# Mutations in an antibody Fv designed against an acyl carrier protein

The starting design is an antibody Fv modelled across the N-terminal and C-terminal segments of its target, an acyl carrier protein from Pseudonocardiaceae. All structures and outcomes here are model predictions, not experimental findings.

Target: MTREDLSAAVVEELAAELTLGEHQVADTDELTGLPGSGSVQLLRVAARLERRFDIEFSDQGLFEAKTVGELTALVAEGLSVRGGA

Starting design: VH: DVQLQESGPSLVKPSQTLSLTCSVTGDSVSSRSWSWIRKFPGNRLEYMGYVGYDDKTYYNPSLKSRISITRDTSKNQYYLDLNSVTTEDTATYYCANDFLIYWGQGTLVTVSA VL: DIVLTQSPATLSVTPGNSVSLSCRASQSIEDYFHWYQQKSHESPRLLIKYANRRASGIPSRFRGRGRGTRFRLSINSVETEDFGMYFCQQAYSNPVTFGGGTKLEIK

Modelled complex:
Amino acid sequence: MTREDLSAAVVEELAAELTLGEHQVADTDELTGLPGSGSVQLLRVAARLERRFDIEFSDQGLFEAKTVGELTALVAEGLSVRGGA
Amino acid sequence: DVQLQESGPSLVKPSQTLSLTCSVTGDSVSSRSWSWIRKFPGNRLEYMGYVGYDDKTYYNPSLKSRISITRDTSKNQYYLDLNSVTTEDTATYYCANDFLIYWGQGTLVTVSA
Amino acid sequence: DIVLTQSPATLSVTPGNSVSLSCRASQSIEDYFHWYQQKSHESPRLLIKYANRRASGIPSRFRGRGRGTRFRLSINSVETEDFGMYFCQQAYSNPVTFGGGTKLEIK
Repeated sequence: MTREDLSAAVVEELAAELTLGEHQVADTDELTGLPGSGSVQLLRVAARLERRFDIEFSDQGLFEAKTVGELTALVAEGLSVRGGA
Repeated sequence: DVQLQESGPSLVKPSQTLSLTCSVTGDSVSSRSWSWIRKFPGNRLEYMGYVGYDDKTYYNPSLKSRISITRDTSKNQYYLDLNSVTTEDTATYYCANDFLIYWGQGTLVTVSA
Repeated sequence: DIVLTQSPATLSVTPGNSVSLSCRASQSIEDYFHWYQQKSHESPRLLIKYANRRASGIPSRFRGRGRGTRFRLSINSVETEDFGMYFCQQAYSNPVTFGGGTKLEIK
């Protein structure tokens, strides 16, 4: 999967959880600025991404990720430590 | 462990459709994206595309009018169809997982009259 | 498409010596970059993922470095089983693309 594919997956999970419909989501968008966002909703998105990619986010990484692009980078970091298995 | 195995013809005539099967064991075809890659004589690798989680596909623009990648979740298989082949499509074809970690052993397909 | 240019095309080395392979991207790909080894009659084997992380089971003599547009694979004290083809791959944007390869051969 490319970074482009990972970003699309992140946007998909955000759109589903936040009920965004056709709202355009850019990498630079702040997660807390998206319609319907809240701490519970964003934690649910993180959990969905963990299950979808079989990864585990660090608590520090989740706390520090502020934008859609930064959440995408966190997914990529999770994949990089998961290994080939 | 995930294992992938290509199967299909080793010889295809020009203008025909090249059809290959990838059989997957150790993981579910329905839960992941799955890729096709080919290696030409001279060691050039080309990513062909994938079929994804919800049957969404990506095709390399170089192949878009000729390629179709599909899956059958009941057989745990996915497929490559490449239409209107020429001798330039002679290559070793690999199936692989979505992160290109698990590869099949490859199957050589020769396009010749 | 993002073009990856590998150099050199062929690298001859005596076992026990060290080598370095280069790959350059036509635009920044950050660290969405992987190295593969392919021996004769085998499928590609992932060596280094995300520029600098060894894949499972890869010996520590393999090291990857780089970010952005310039990447290197170093092999310290080459062993006889290391001879074969090496390919770089970008995973930044679709389509995935590969370098043209570097053949590592015995001197």

Numbering is sequential along each chain. Binder residues carry VH or VL, and unprefixed residues belong to the target.

CDR-L3 meets the start of the first helix, where VL A91, VL Y92 and VL N94 form hydrogen bonds along R3, E4 and D5. VH Y50 also hydrogen-bonds to D5, while VH D98 and VH F99 lie against M1. VL K49, VL Y50 and VL R53 gather around S80, and VL Y32 spans both segments. Each candidate is compared with the template, the best design so far.

## VL Y50F and VL N94D

VL Y50 rests on L79 and S80, while VL N94 hydrogen-bonds to D5 and, through its backbone, to E4. Computed binding goes down sharply with these mutations. No reliable pose emerges, but aspartate is plausibly repelled by the acidic E4 and D5. The lost tyrosine hydroxyl may also matter.

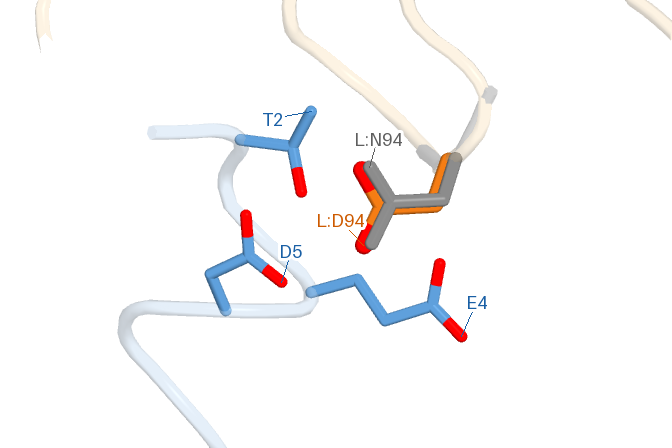
VL N94D is laid onto the template's pose, with the old side chain gray, the new one orange and target T2, E4 and D5 blue. Each close-up shows one of several predicted models, with close polar atoms joined by dashes; a bond that most other predictions lack is treated as absent in the text.

## VH F99I and VL A91Y

VH F99 contacts M1 and L79; VL A91 touches T2 and shares a backbone hydrogen bond with R3. The candidate underperforms in silico. Its placement is uncertain, though tyrosine may be too large where the backbones approach so closely.

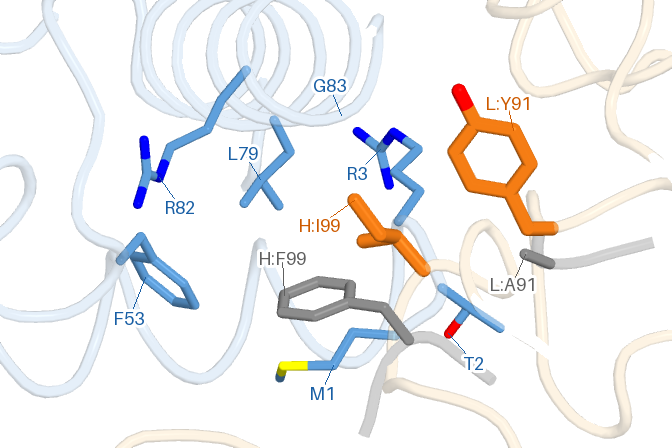
VH F99I and VL A91Y are shown with target M1, T2, R3 and L79.

## VH Y102I and VL N94Q

VH Y102 grazes G84, and VL N94 bonds to E4 and D5. The pair is expected to reduce affinity. VH I102 has no stable target contact, while VL Q94 keeps the bonds and adds packing against T2, and VL S93 meets E4. These contacts do not explain the decline.

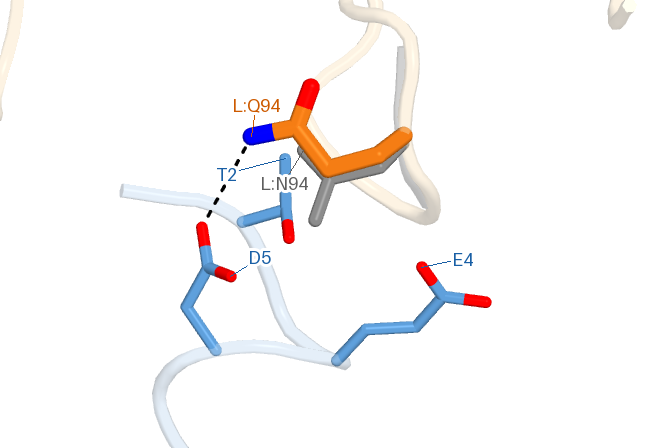
VL N94Q appears beside target T2, E4 and D5.

## VH F99W and VL N94Y

Larger aromatics replace VH F99, against M1 and L79, and VL N94, the partner of E4 and D5. The candidate underperforms by a wide margin in silico. It cannot be placed with confidence, so crowding at either site is only a possible cause.

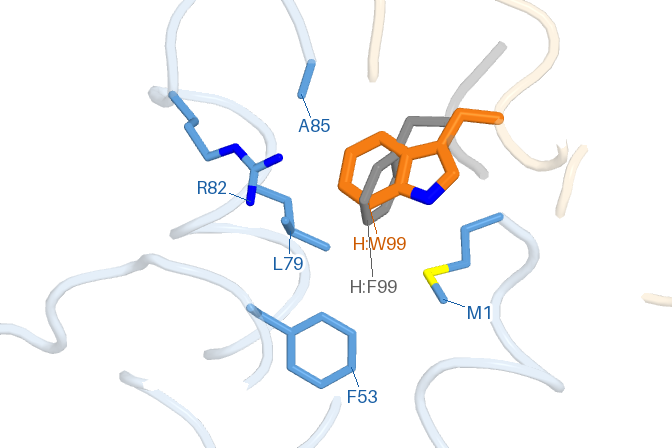
VH F99W is drawn with target M1, F53, L79 and R82.

## VL K49R and VL Y92N

The framework residue VL K49 hydrogen-bonds to the S80 backbone. VL Y92 lies against R3 and bonds backbone to backbone with R3 and E4. Computed binding goes down. The new contacts are unresolved, but asparagine probably offers R3 less surface than an aromatic ring does.

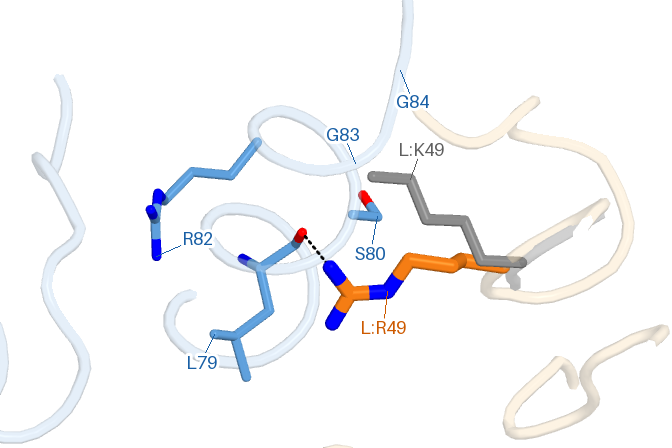
VL K49R is shown near target L79, S80 and R82.

## VL K49P and VL N94T

These mutations replace side chains that hydrogen-bond to the S80 backbone and D5, respectively. Together they are expected to reduce affinity. No dependable pose results; proline may distort the framework strand, and threonine may fall short of D5.

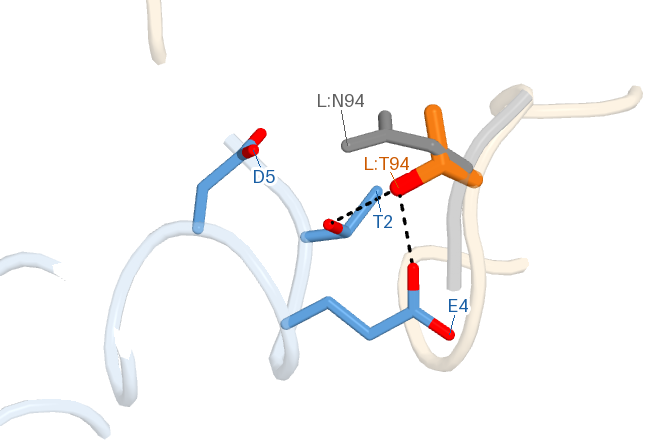
Target T2, E4 and D5 accompany VL N94T.

## VL Y32N and VL K49H

VL Y32 lies across R3 and A76, and VL K49 bonds to S80. Computed binding goes down steeply. Although the geometry is uncertain, asparagine seems too small to span both helices as tyrosine does. The histidine's share cannot be separated.

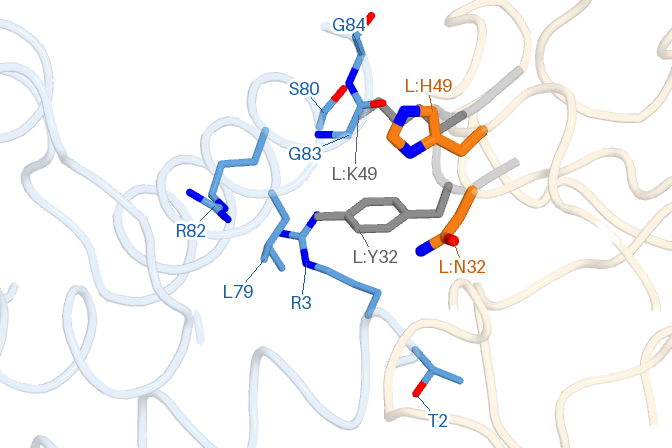
VL K49H and VL Y32N appear with target R3, L79, S80 and R82.

## VH Y102D and VL Y32I

VH Y102 only brushes G84, whereas VL Y32 sits against R3 and A76. Replacing both is expected to reduce affinity greatly. The complex is not reliably modelled, but a branched isoleucine may substitute poorly for the flat ring of VL Y32.

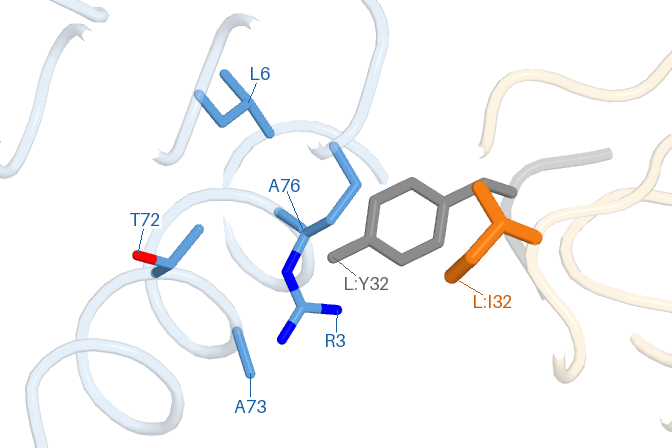
VL Y32I is drawn with target R3, L6, A73 and A76.

## VH K56H and VL N94L

VH K56 makes marginal contact with E12, and VL N94 bonds to E4 and D5. In silico, the candidate underperforms severely. No clear pose is available, though leucine's side chain cannot hydrogen-bond to D5, a likely cost. The starting design remains the template.

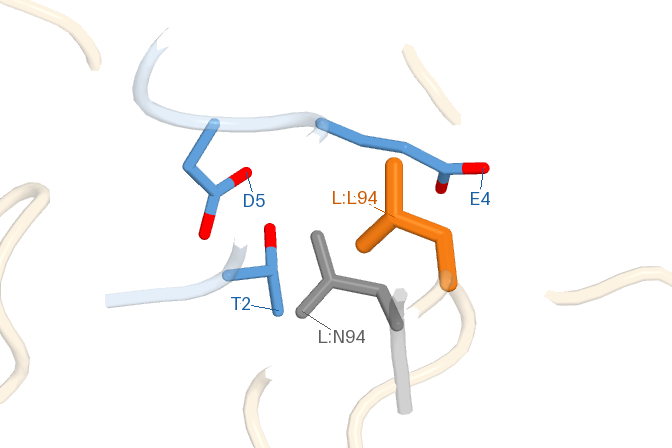
VL N94L is shown against target T2, E4 and D5.

## VH Y53H and VH F99N

VH Y53 has no lasting target contact, while VH F99 leans on M1 and L79. This candidate strongly outperforms the template in silico, and both mutations carry forward.

VH H53 now rests against R52, and VH N99 only skims L79 and R82. Salt bridges form from VH R32 to D54 and from VH D98 to R82. Against this, VH K56 nears the like-charged R52, and packing is lost between VL R53 and S80 and between VL A91 and T2. The smaller side chains may let VH settle closer to its charged partners, although neither mutation is tested alone.

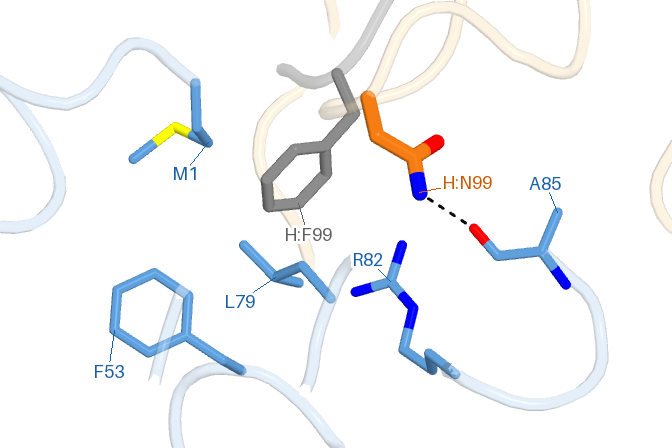
VH F99N appears with target M1, F53, L79 and R82.

## VL A91L and VL Y92F

Both original residues bond to the R3 backbone; VL Y92 also packs against R3 and bonds to the E4 backbone. Computed binding goes down substantially. VL L91 keeps its bond and touches T2, while VL F92 loses only the bond to R3. VL K49 gains a bond to A85, but the salt bridge from VH K56 to E12 and the contacts of VH Y102 with G84 disappear. Extra bulk at VL position 91 may tilt the target.

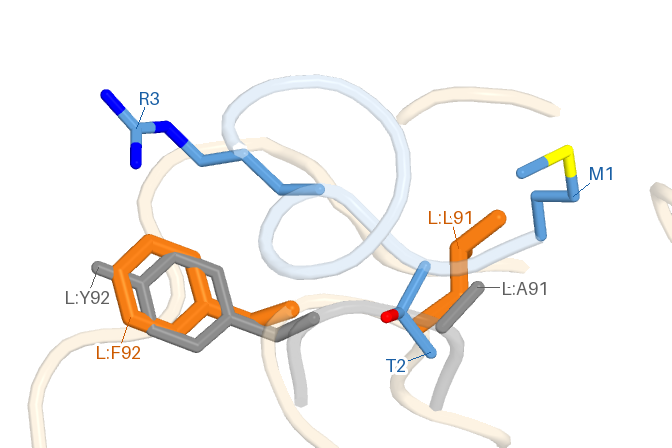
VL Y92F and VL A91L are drawn with target M1, T2 and R3.

## VH D54N and VH I101E

Neither VH D54 nor VH I101 contacts the target consistently in the template. The mutations are expected to enhance affinity, and both join the template.

VH N54 lightly touches E12, as VH E101 does R82. VL K49 gains a bond to the R82 backbone, and VL Y50 packs against L79. VH K56 no longer sits close to R52, and VH Y102 releases G84, suggesting that this contact is dispensable. Better charge matching is a plausible reason: an acid is removed near E12 and another is added near R82.

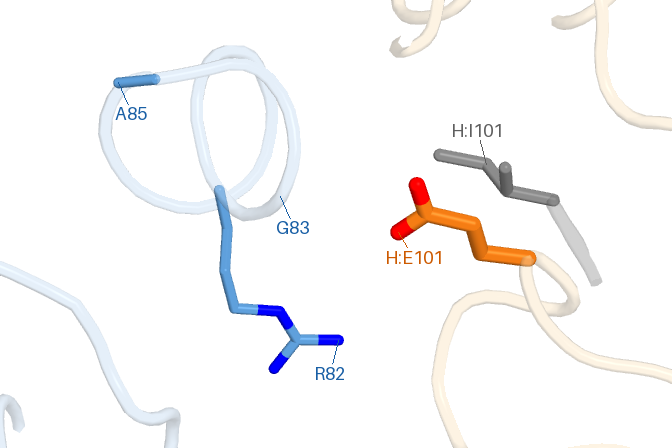
VH I101E is shown with target R82, G83 and A85.

## VH N97T and VL S93N

VH N97 makes slight contact with R82, as VL S93 does with T2 and E4. The candidate underperforms heavily in silico. VL N93 keeps those light contacts, but VH T97 leaves the target and the salt bridge from VH D98 to R82 is lost. The β-branched threonine may reshape CDR-H3 and displace its neighbor.

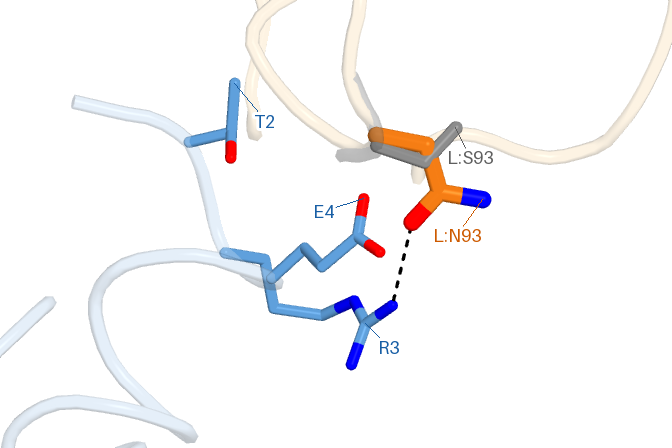
VL S93N appears alongside target T2, R3 and E4.

## VH D98E and VL Y32V

VH D98 holds M1 through packing and a backbone bond, and pairs with R82; VL Y32 covers R3 and A76. Computed binding goes far down. VH E98 retains M1 but loses the salt bridge, and VL V32 scarcely reaches R3. VL E30 gains a salt bridge to R3, yet VL Y92 loses its packing there and VL K49 its bond to S80. Glutamate's extra length and the missing ring may both contribute.

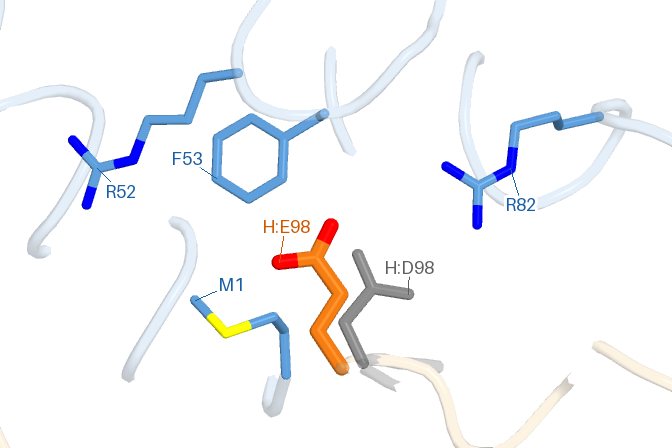
VH D98E is drawn with target M1, R52, F53 and R82.

## VL K49V and VL N94H

VL K49 now bonds to the S80 and R82 backbones, and VL N94 to T2, E4 and D5. Computed binding is essentially unchanged, so the template stays. VL V49 rests on S80, while VL H94 preserves the asparagine's bonds and packs against T2 and D5. New contacts join VH N99 to M1, VL R53 to G84 and VL R54 to A85. Histidine appears to fill the same polar role, and the additions may offset the lysine's lost bonds.

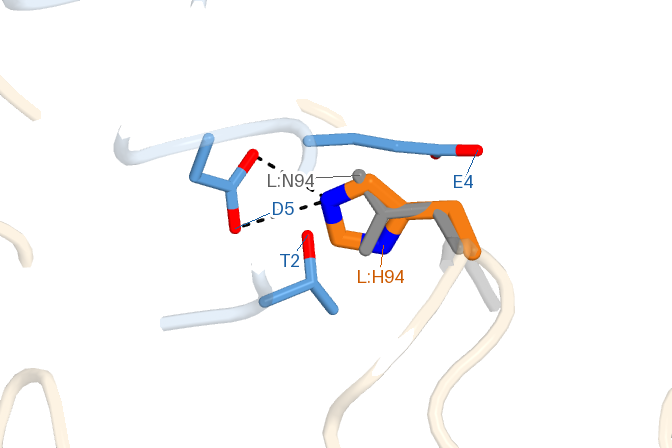
VL N94H is shown with target T2, E4 and D5.

## VH S33L and VL V96Q

VH S33 just reaches M1, and VL V96 just reaches T2. The candidate performs about as well as the template in silico and is not kept. Both new side chains pack against M1, and VL Q96 also against T2. Burying a polar amide may cancel the benefit of the added contact.

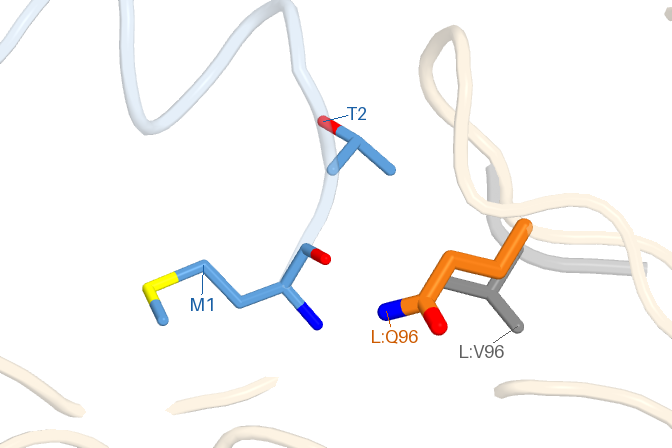
VL V96Q appears next to target M1 and T2.

## The final design and what the target favors

The best design carries VH Y53H, VH D54N, VH F99N and VH I101E. It far outperforms the starting design in silico, and its interface is predicted with confidence.

Final design: VH: DVQLQESGPSLVKPSQTLSLTCSVTGDSVSSRSWSWIRKFPGNRLEYMGYVGHNDKTYYNPSLKSRISITRDTSKNQYYLDLNSVTTEDTATYYCANDNLEYWGQGTLVTVSA VL: DIVLTQSPATLSVTPGNSVSLSCRASQSIEDYFHWYQQKSHESPRLLIKYANRRASGIPSRFRGRGRGTRFRLSINSVETEDFGMYFCQQAYSNPVTFGGGTKLEIK

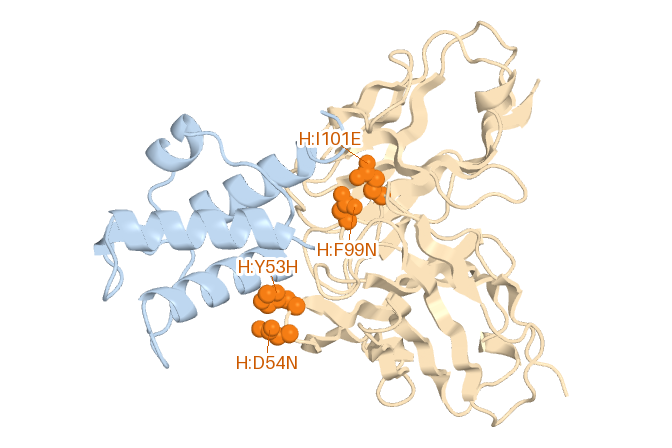
The final complex shows the target in pale blue and the binder in pale orange, with side chains that differ from the start as orange spheres.

At the target's N-terminus, the predictions favor preserving the CDR-L3 backbone bonds, with a small residue at VL 91, tyrosine at VL 92 and a compact hydrogen-bonding side chain at VL 94, either asparagine or possibly histidine. They also favor an aromatic ring at VL 32, across R3 and A76. VH Y50 on D5 and VL Y50 on the last helix complete this surface, while VL 49 tolerates valine in at least one context.

In VH, the predictions favor polar side chains matched to the target's charges: aspartate at VH 98 paired with R82, glutamate nearby at VH 101, asparagine at VH 97 and VH 99, and histidine at VH 53 against R52. Near E12, they favor lysine at VH 56 and a neutral amide at VH 54. VH R32 adds hydrogen bonds to the R51 and R52 backbones.

The predictions disfavor an acid or a nonpolar side chain at VL 94, bulk at VL 91, loss of the VL 32 ring and changes that break the salt bridge to R82. Because every candidate pairs two mutations, each single-position preference remains an inference.